The starting design is a helical minibinder of 64 residues, set against an archaeal polymerase beta nucleotidyltransferase domain-containing protein.

Target sequence: MIRKLFNKEFPIKKTSMIKPKNIDINQKENIQKKLINILKNENNILFSYLHGSFLKEVFRDIDLGIFLDINLSKKKVLTYEISLEEKLSEVIPFPCDVRVINNAPLSFKFSVIKNGIILFSKDESKRSDFESLTFVKYHDFDFYRNRYLREAIGIKI

Starting binder: MSIEDVFREFLDKDDDVEAIEKVKEVMPEAYEFLREFIIEVKKGNLSKSEKKVFILKILDILDQ

This is the structural model for those sequences.
């Protein structure tokens, strides 16, 4: 059954191969403007980050973190991400990877905030709360992990 | 950890080899179930969007 489903969905080697790209800063800025315009028109997106390799010299895809004003089930999050990626593909000439970050793993949220840039925000109060809570939780997690390692290697007191 | 969490962790990894090894370690029966999908991922034939579509269809089958 899974083999038949896979062959039905991906029947041909015409599936695009993703290759690293290098484009100039002006082209990247134009892409960012297009991303902002599309994402701002989404009713439920409160704020968004650009992260990952697009911020570097060479990239394969464009990584986007989005925060929604609604809660979706894990499957509906995937459905929304796929739908938005399809909409973006009509305008953006590179593969986009959309990640809803509301309930993403703590380390992922921290990485997006630390290493990414803000594309836009409709609600700076909620964005600030999201960042502050993520940093507090991540530093608390790091504190407990370091305490465990000290105890595991025999350092007492 | 739900099957959805395992698949999401797989999608979030930048290194497909590392992600596949994690699935094999954590849920070996899921690894065998996904063998053909994993083969195509290792060949580099699937975009992340295509991986999401396939995973969504698997989840739909499992929820029946």
């Amino acid at each position: 059954m899974i083999r038949k489903l896979f062959n039905k969905e991906f029947p041909i080697k015409k599936t695009s191969m993703i290759k690293p790209k290098n484009i100039d800063i002006n082209q990247k800025e134009n892409i960012q403007k297009k991303l902002i315009n599309i994402l701002k028109n989404e009713n439920n997106i409160l704020f968004s980050y650009l992260h990952g390799s697009f911020l570097k010299e060479v990239f394969r895809d464009i990584d986007l973190g989005i925060f929604l004003d609604i809660n979706l089930s894990k499957k509906k999050v995937l459905t929304y991400e796929i739908s938005l990626e399809e909409k973006l593909s009509e305008v953006i000439p590179f593969p986009c990877d959309v990640r809803v970050i509301n309930n993403a793993p703590l380390s992922f949220k921290f990485s997006v905030i630390k290493n990414g840039i803000i594309l836009f925000s409709k609600d700076e109060s909620k964005r600030s709360d999201f960042e502050s809570l993520t940093f507090v939780k991540y530093h608390d997690f790091d504190f407990y992990r370091n305490r465990y390692l000290r105890e595991a290697i025999g350092i007492k007191i | 950890m739900s099957i959805e969490d395992v698949f999401r962790e797989f999608l979030d990894k930048d290194d497909d080899v590392e992600a596949i090894e994690k699935v094999k370690e954590v849920m070996p029966e899921a690894y065998e179930f996904l063998r053909e999908f994993i083969i195509e991922v290792k060949k580099g034939n699937l975009s992340k969007s295509e991986k999401k579509v396939f995973i969504l269809k698997i989840l739909d089958i499992l929820d029946q």

Binder helix 4 lies along the target helix bearing Lys75, Leu78, Ile82 and Glu85. Binder helix 1 forms salt bridges with target Lys74, Glu81 and Arg99, while helices 3 and 4 meet hydrophobic residues near the target's N-terminus. All structures and binding effects here are computed, not measured. Each trial edits the baseline, the best design so far.

## Trial 1: Glu4Asp and Asp12Leu

This pair is predicted to reduce affinity. In the baseline, binder Glu4 rests against target Lys74, and binder Asp12 pairs with target Arg99. Leucine cannot keep that salt bridge, but the variant has no reliable pose to show what changes.

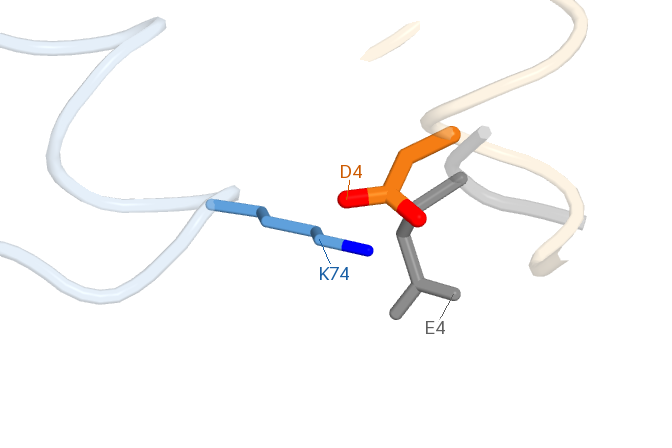
Glu4Asp beside target Lys74, with the old side chain gray, the new one orange and target residues blue. The close-ups each come from a single predicted structure, whose polar contacts are dashed; the text counts only contacts that most of the models share.

## Trial 2: Arg8Lys and Asp12Gln

With these edits, the binder's hold is expected to loosen. Binder Arg8 and Asp12 normally form salt bridges with target Glu81 and Arg99, respectively. Lysine's shorter reach or glutamine's missing charge could disturb this network, though the variant's placement is uncertain.

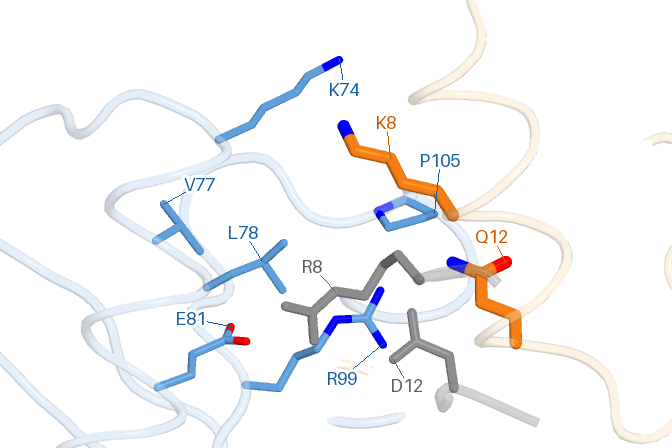
Arg8Lys and Asp12Gln near target Glu81 and Arg99.

## Trial 3: Glu4Asp

Predicted engagement of the target wanes with Glu4Asp alone, and no dependable pose emerges. Aspartate keeps the charge but is one methylene shorter, suggesting that the binder needs glutamate's length to lie against target Lys74.

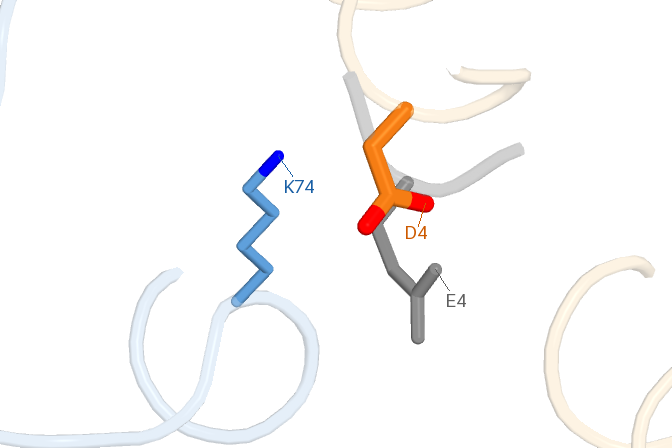
Glu4Asp with target Lys74.

## Trial 4: Phe54Glu

The Phe54Glu variant is predicted to associate more readily and becomes the baseline. Binder Phe54 nestles against target Ile2, Phe6 and Phe10, whereas glutamate only grazes Phe6. The binder shifts, and its Glu36, Leu46 and Lys57 lose packing against target Arg3, Phe6 and Glu9, respectively. These losses do not explain the gain; the new seating may simply suit the binder better.

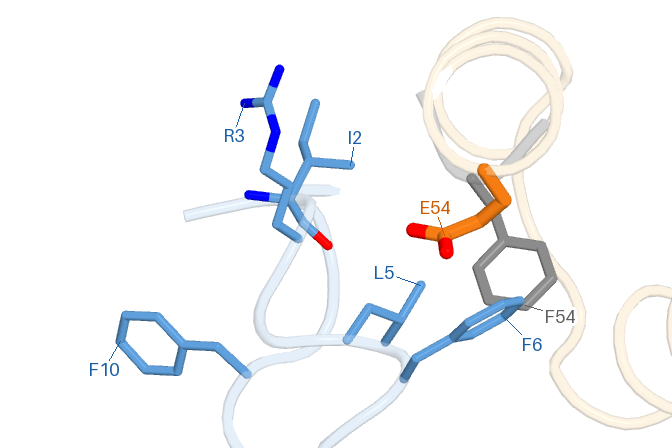
Phe54Glu near target Ile2, Phe6 and Phe10.

## Trial 5: Phe37Asp and Glu54Tyr

All told, this variant is predicted to bind far more weakly. Binder Phe37 leans on target Phe6, which binder Glu54 only brushes, and the variant finds no settled pose. A charge replacing that aromatic contact is a plausible cause, but restoring a ring at position 54 may also hurt.

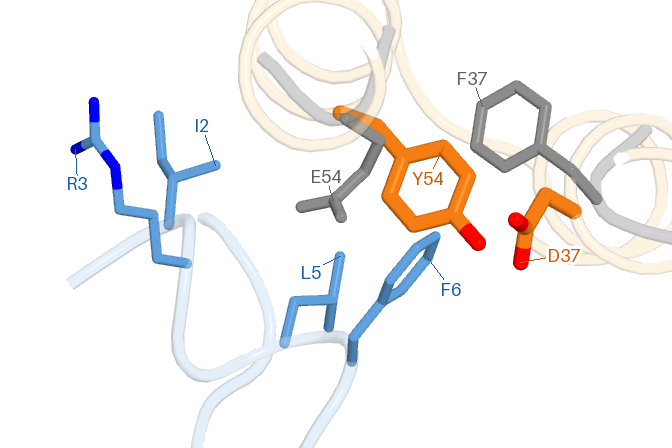
Phe37Asp and Glu54Tyr, overlaid on the baseline pose, near target Leu5 and Phe6.

## Trial 6: Lys52Leu and Ile55Val

The prediction classes this pair as strongly affinity-reducing, with no trustworthy pose. Binder Lys52 forms salt bridges with target Glu81, Glu85 and Asp97 and hydrogen-bonds to the backbone of target Val98. Leucine can do neither. That probably matters more than trimming binder Ile55, which scarcely reaches target Leu78.

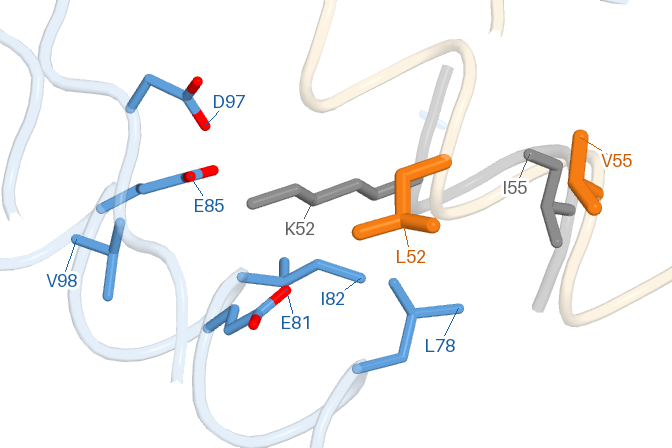
Lys52Leu and Ile55Val, overlaid on the baseline pose, near target Leu78, Glu81, Glu85 and Asp97.

## Trial 7: Glu54Ile and Leu59Lys

With both edits present, the modelled hold loosens greatly. Binder Leu59 lies against target Lys75, where another lysine could be repelled. Isoleucine meanwhile makes binder position 54 hydrophobic again near target Phe6. The variant has no clear pose, and the two effects cannot be separated.

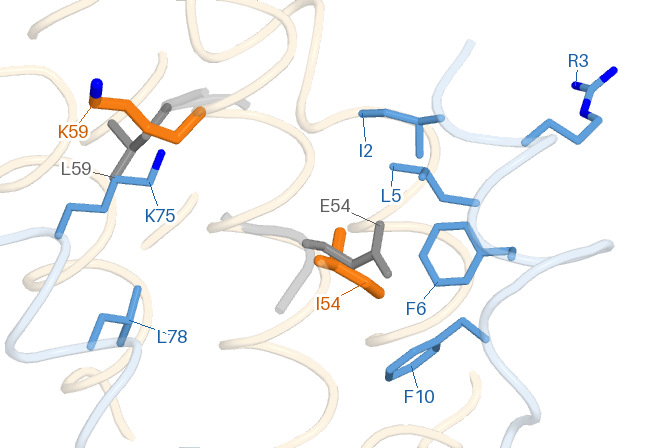
Glu54Ile and Leu59Lys near target Phe6, Lys75 and Leu78.

## Trial 8: Glu4Lys

Computed engagement falls sharply with Glu4Lys, and the binder cannot be placed reliably. The edit reverses the charge of a side chain resting on target Lys74, so repulsion is a likely explanation.

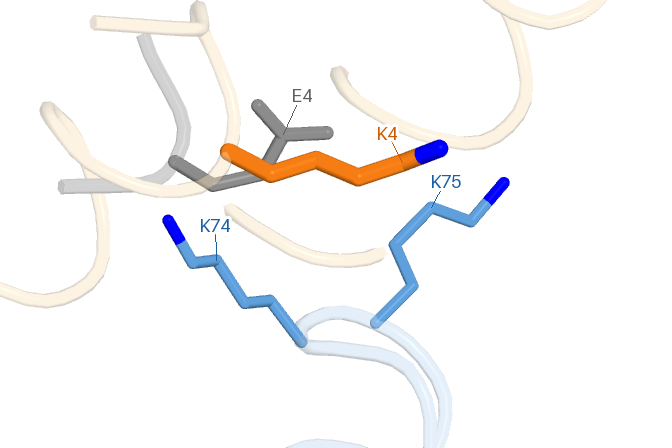
Glu4Lys, overlaid on the baseline pose, beside target Lys74 and Lys75.

## Trial 9: Ser47Gln and Lys52Leu

This variant is expected to associate far less readily than the baseline, and its pose is unresolved. Binder Ser47 sits in a loop without lasting target contact, while binder Lys52 serves the target's acidic cluster. Both pairs containing Lys52Leu fare badly, which implicates that edit without isolating it.

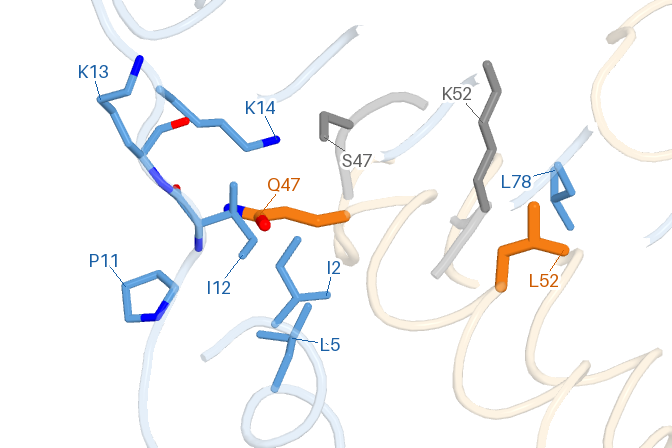
Ser47Gln and Lys52Leu, overlaid on the baseline pose, near target Pro11, Lys14 and Leu78.

## Trial 10: Lys57Asp and Leu59Asp

Overall, predicted binding is much weaker with this pair, and no firm pose results. Binder Lys57 has no stable target partner in the baseline, whereas binder Leu59 touches target Lys75. Aspartate might attract that lysine, but it offers little packing surface, and two aspartates could destabilize helix 4.

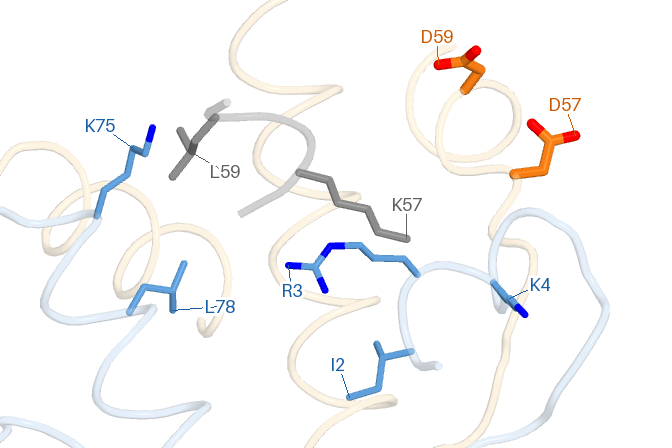
Lys57Asp and Leu59Asp, overlaid on the baseline pose, near target Arg3 and Lys75.

## Trial 11: Glu4Leu and Ile55Ala

These edits are computed to reduce affinity. Binder Leu4 still meets target Lys74 and adds target Lys75, but binder Ala55 gives up a faint contact with target Leu78. The pose shifts, and binder Leu59 leaves target Lys75. The new packing apparently cannot offset the lost charge or helix 4 contacts.

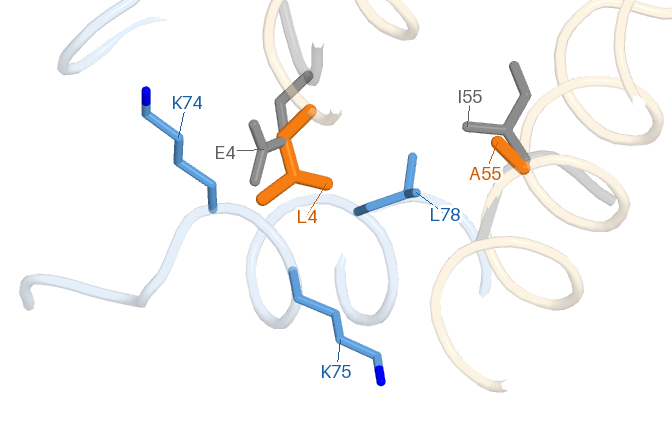
Glu4Leu and Ile55Ala near target Lys74, Lys75 and Leu78, with the old binder overlaid on the new pose.

## Trial 12: Arg8His and Asp63Gln

Given these edits, the binder's grip is predicted to loosen markedly. Two salt bridges become hydrogen bonds: binder position 8 with target Glu81, and binder position 63 with target Lys75. Despite some new packing, binder Leu59 also slips off that lysine. Neutral partners seem poor substitutes at one or both sites.

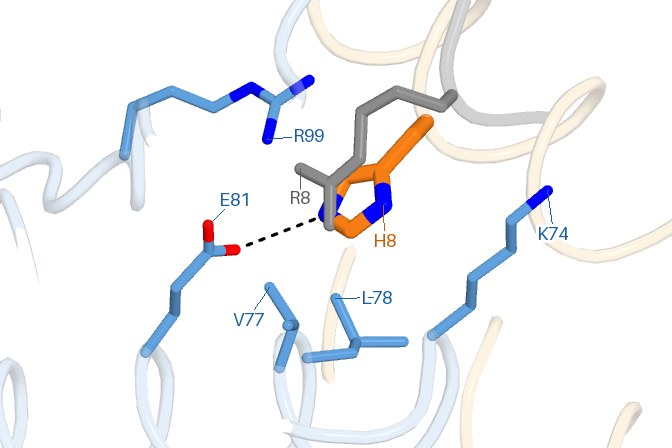
Arg8His near target Val77, Glu81 and Arg99.

## Trial 13: Leu56Tyr and Leu59Asp

Modelled engagement drops steeply with this pair, leaving no convincing pose. In the baseline, binder Leu56 and Leu59 sit against target Leu78 and Lys75, respectively. Tyrosine may crowd the facing helices, while aspartate removes hydrophobic surface; either could be responsible.

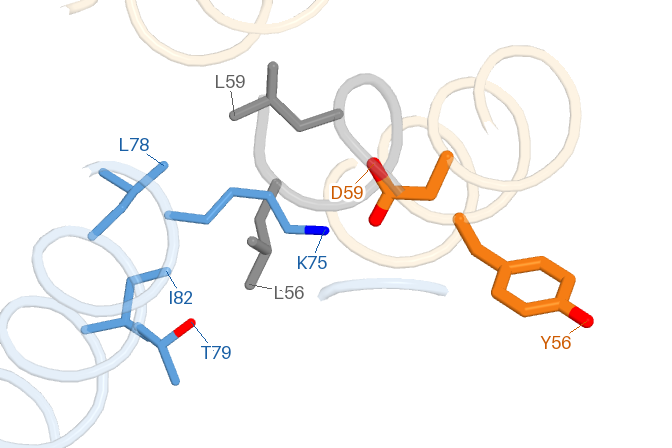
Leu56Tyr and Leu59Asp, overlaid on the baseline pose, near target Lys75, Leu78 and Ile82.

## Trial 14: Arg8Gln

The Arg8Gln variant is predicted to associate much less readily. Glutamine loses the salt bridge to target Glu81 and merely skims target Lys74, Arg99 and Pro105. Binder Asp5 also loses its bridge to target Lys74, suggesting that arginine helps seat helix 1 as a whole.

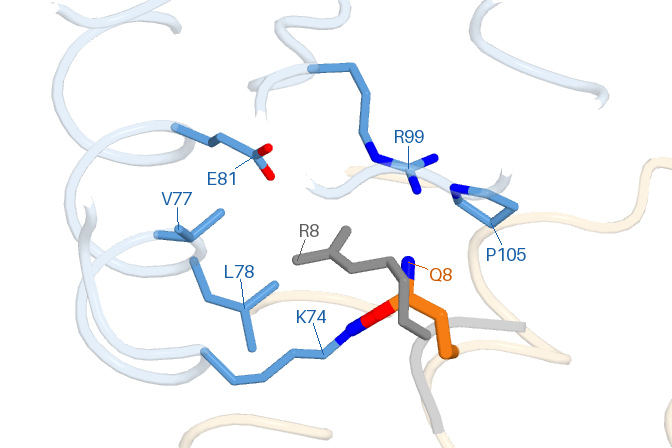
Arg8Gln near target Lys74, Glu81, Arg99 and Pro105.

## Trial 15: Leu46Tyr and Asp60Asn

All told, this variant is predicted to bind more strongly, and both edits carry forward. Binder Tyr46 reaches target Lys13 from a loop position where leucine has no steady contact. Binder Asn60 trades a salt bridge with target Lys75 for a hydrogen bond. Binder Asp5 and Leu56 also gain packing against target Lys74 and Thr79, respectively. Added packing may explain the gain, but neither edit is tested alone.

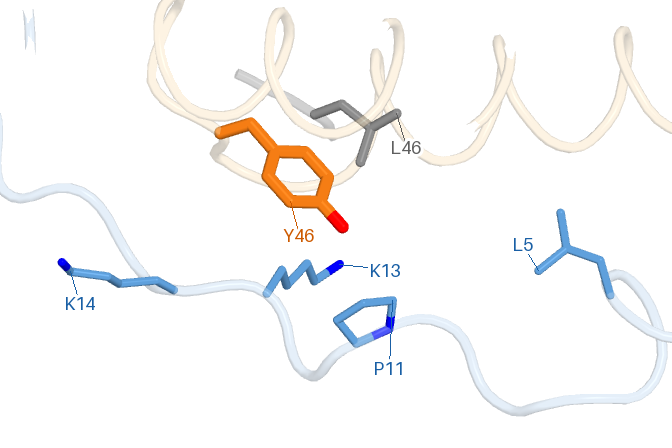
Leu46Tyr near target Pro11, Lys13 and Lys14.

## Trial 16: Leu56Gln

Leu56Gln is predicted to be strongly affinity-reducing. Glutamine keeps contact with target Ile82 and hydrogen-bonds to target Thr79, where leucine packs. Binder Ile58 picks up target Phe10, but binder Glu4 and Leu59 lose target Lys74 and Lys75. A hydrogen bond appears not to replace leucine's hydrophobic fit.

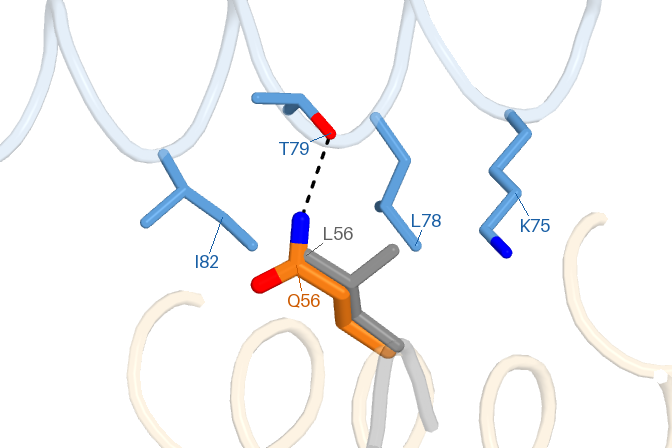
Leu56Gln near target Thr79 and Ile82.

## Trial 17: Gly44Ala and Ser47Thr

With this pair, the hold is expected to tighten, and the variant becomes the baseline. Binder Ala44 gains only a glancing contact with target Lys14, and binder Thr47, like serine, makes no steady one. The contacts explain little, though alanine may stabilize helix 3 better than flexible glycine.

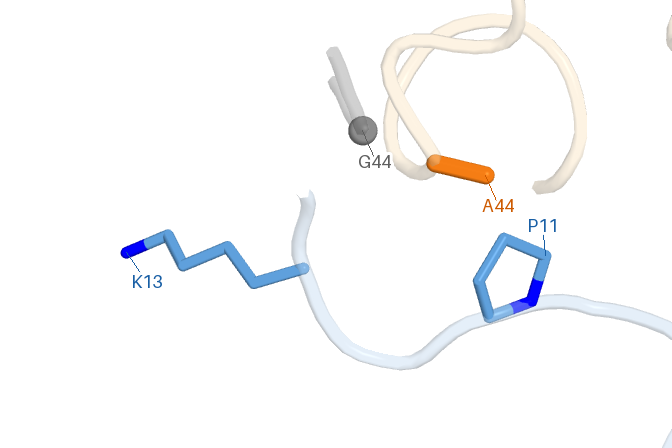
Gly44Ala near target Pro11 and Lys13.

## Trial 18: Leu11Val and Tyr46Ala

Predicted engagement wanes with these edits. Binder Tyr46 by now rests on target Pro11, whereas alanine just brushes target Thr15. Binder Val11 loses leucine's light touch on target Leu78. Losing the ring seems the larger cost, although the pair does not establish that.

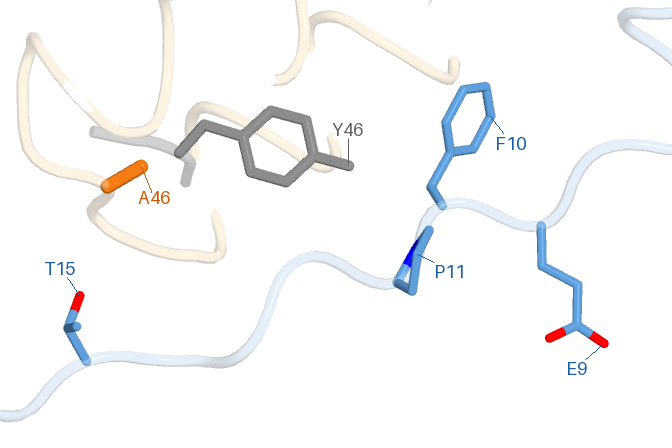
Tyr46Ala near target Pro11 and Thr15.

## What this target wants

The best design comes from trial 17 and is predicted to bind far better than the start, with a confidently modelled interface. It carries Gly44Ala, Leu46Tyr, Ser47Thr, Phe54Glu and Asp60Asn.

Final binder: MSIEDVFREFLDKDDDVEAIEKVKEVMPEAYEFLREFIIEVKKANYTKSEKKVEILKILNILDQ

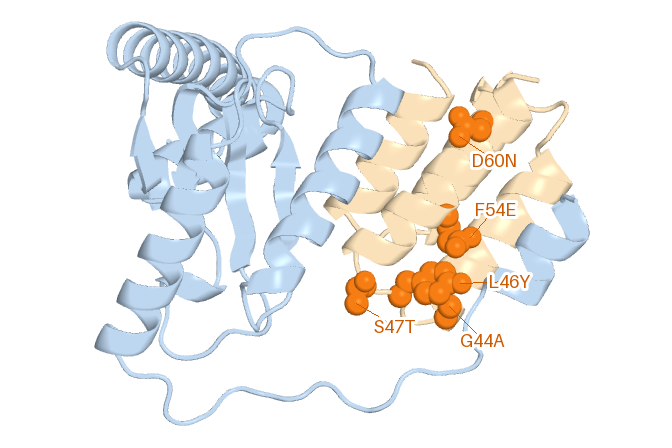
The final complex, with the target pale blue, the binder pale orange and side chains that differ from the start as orange spheres.

On binder helix 1, the predictions favor long, charged side chains: Glu4 against target Lys74, and Arg8 against target Glu81. On helix 4, they favor hydrophobic Leu56 against target Ile82. Single edits support all three.

Evidence from paired edits favors keeping binder Lys52 in the target's acidic cluster, binder Asp12 opposite target Arg99, and binder Leu59 and Asp63 beside target Lys75. It also supports aromatic residues at binder positions 37 and 46, facing target Phe10 and Pro11. Binder Ala44, Thr47 and Asn60 belong to favored pairs, but their individual worth is unknown.

The predictions argue against shortening or neutralizing the charged side chains at binder positions 4, 8, 12 and 52, and against polar replacements for the leucines at 56 and 59. Nor do they always reward more hydrophobic contact: at binder position 54, they prefer a glutamate that hardly meets the target to a well-packed phenylalanine.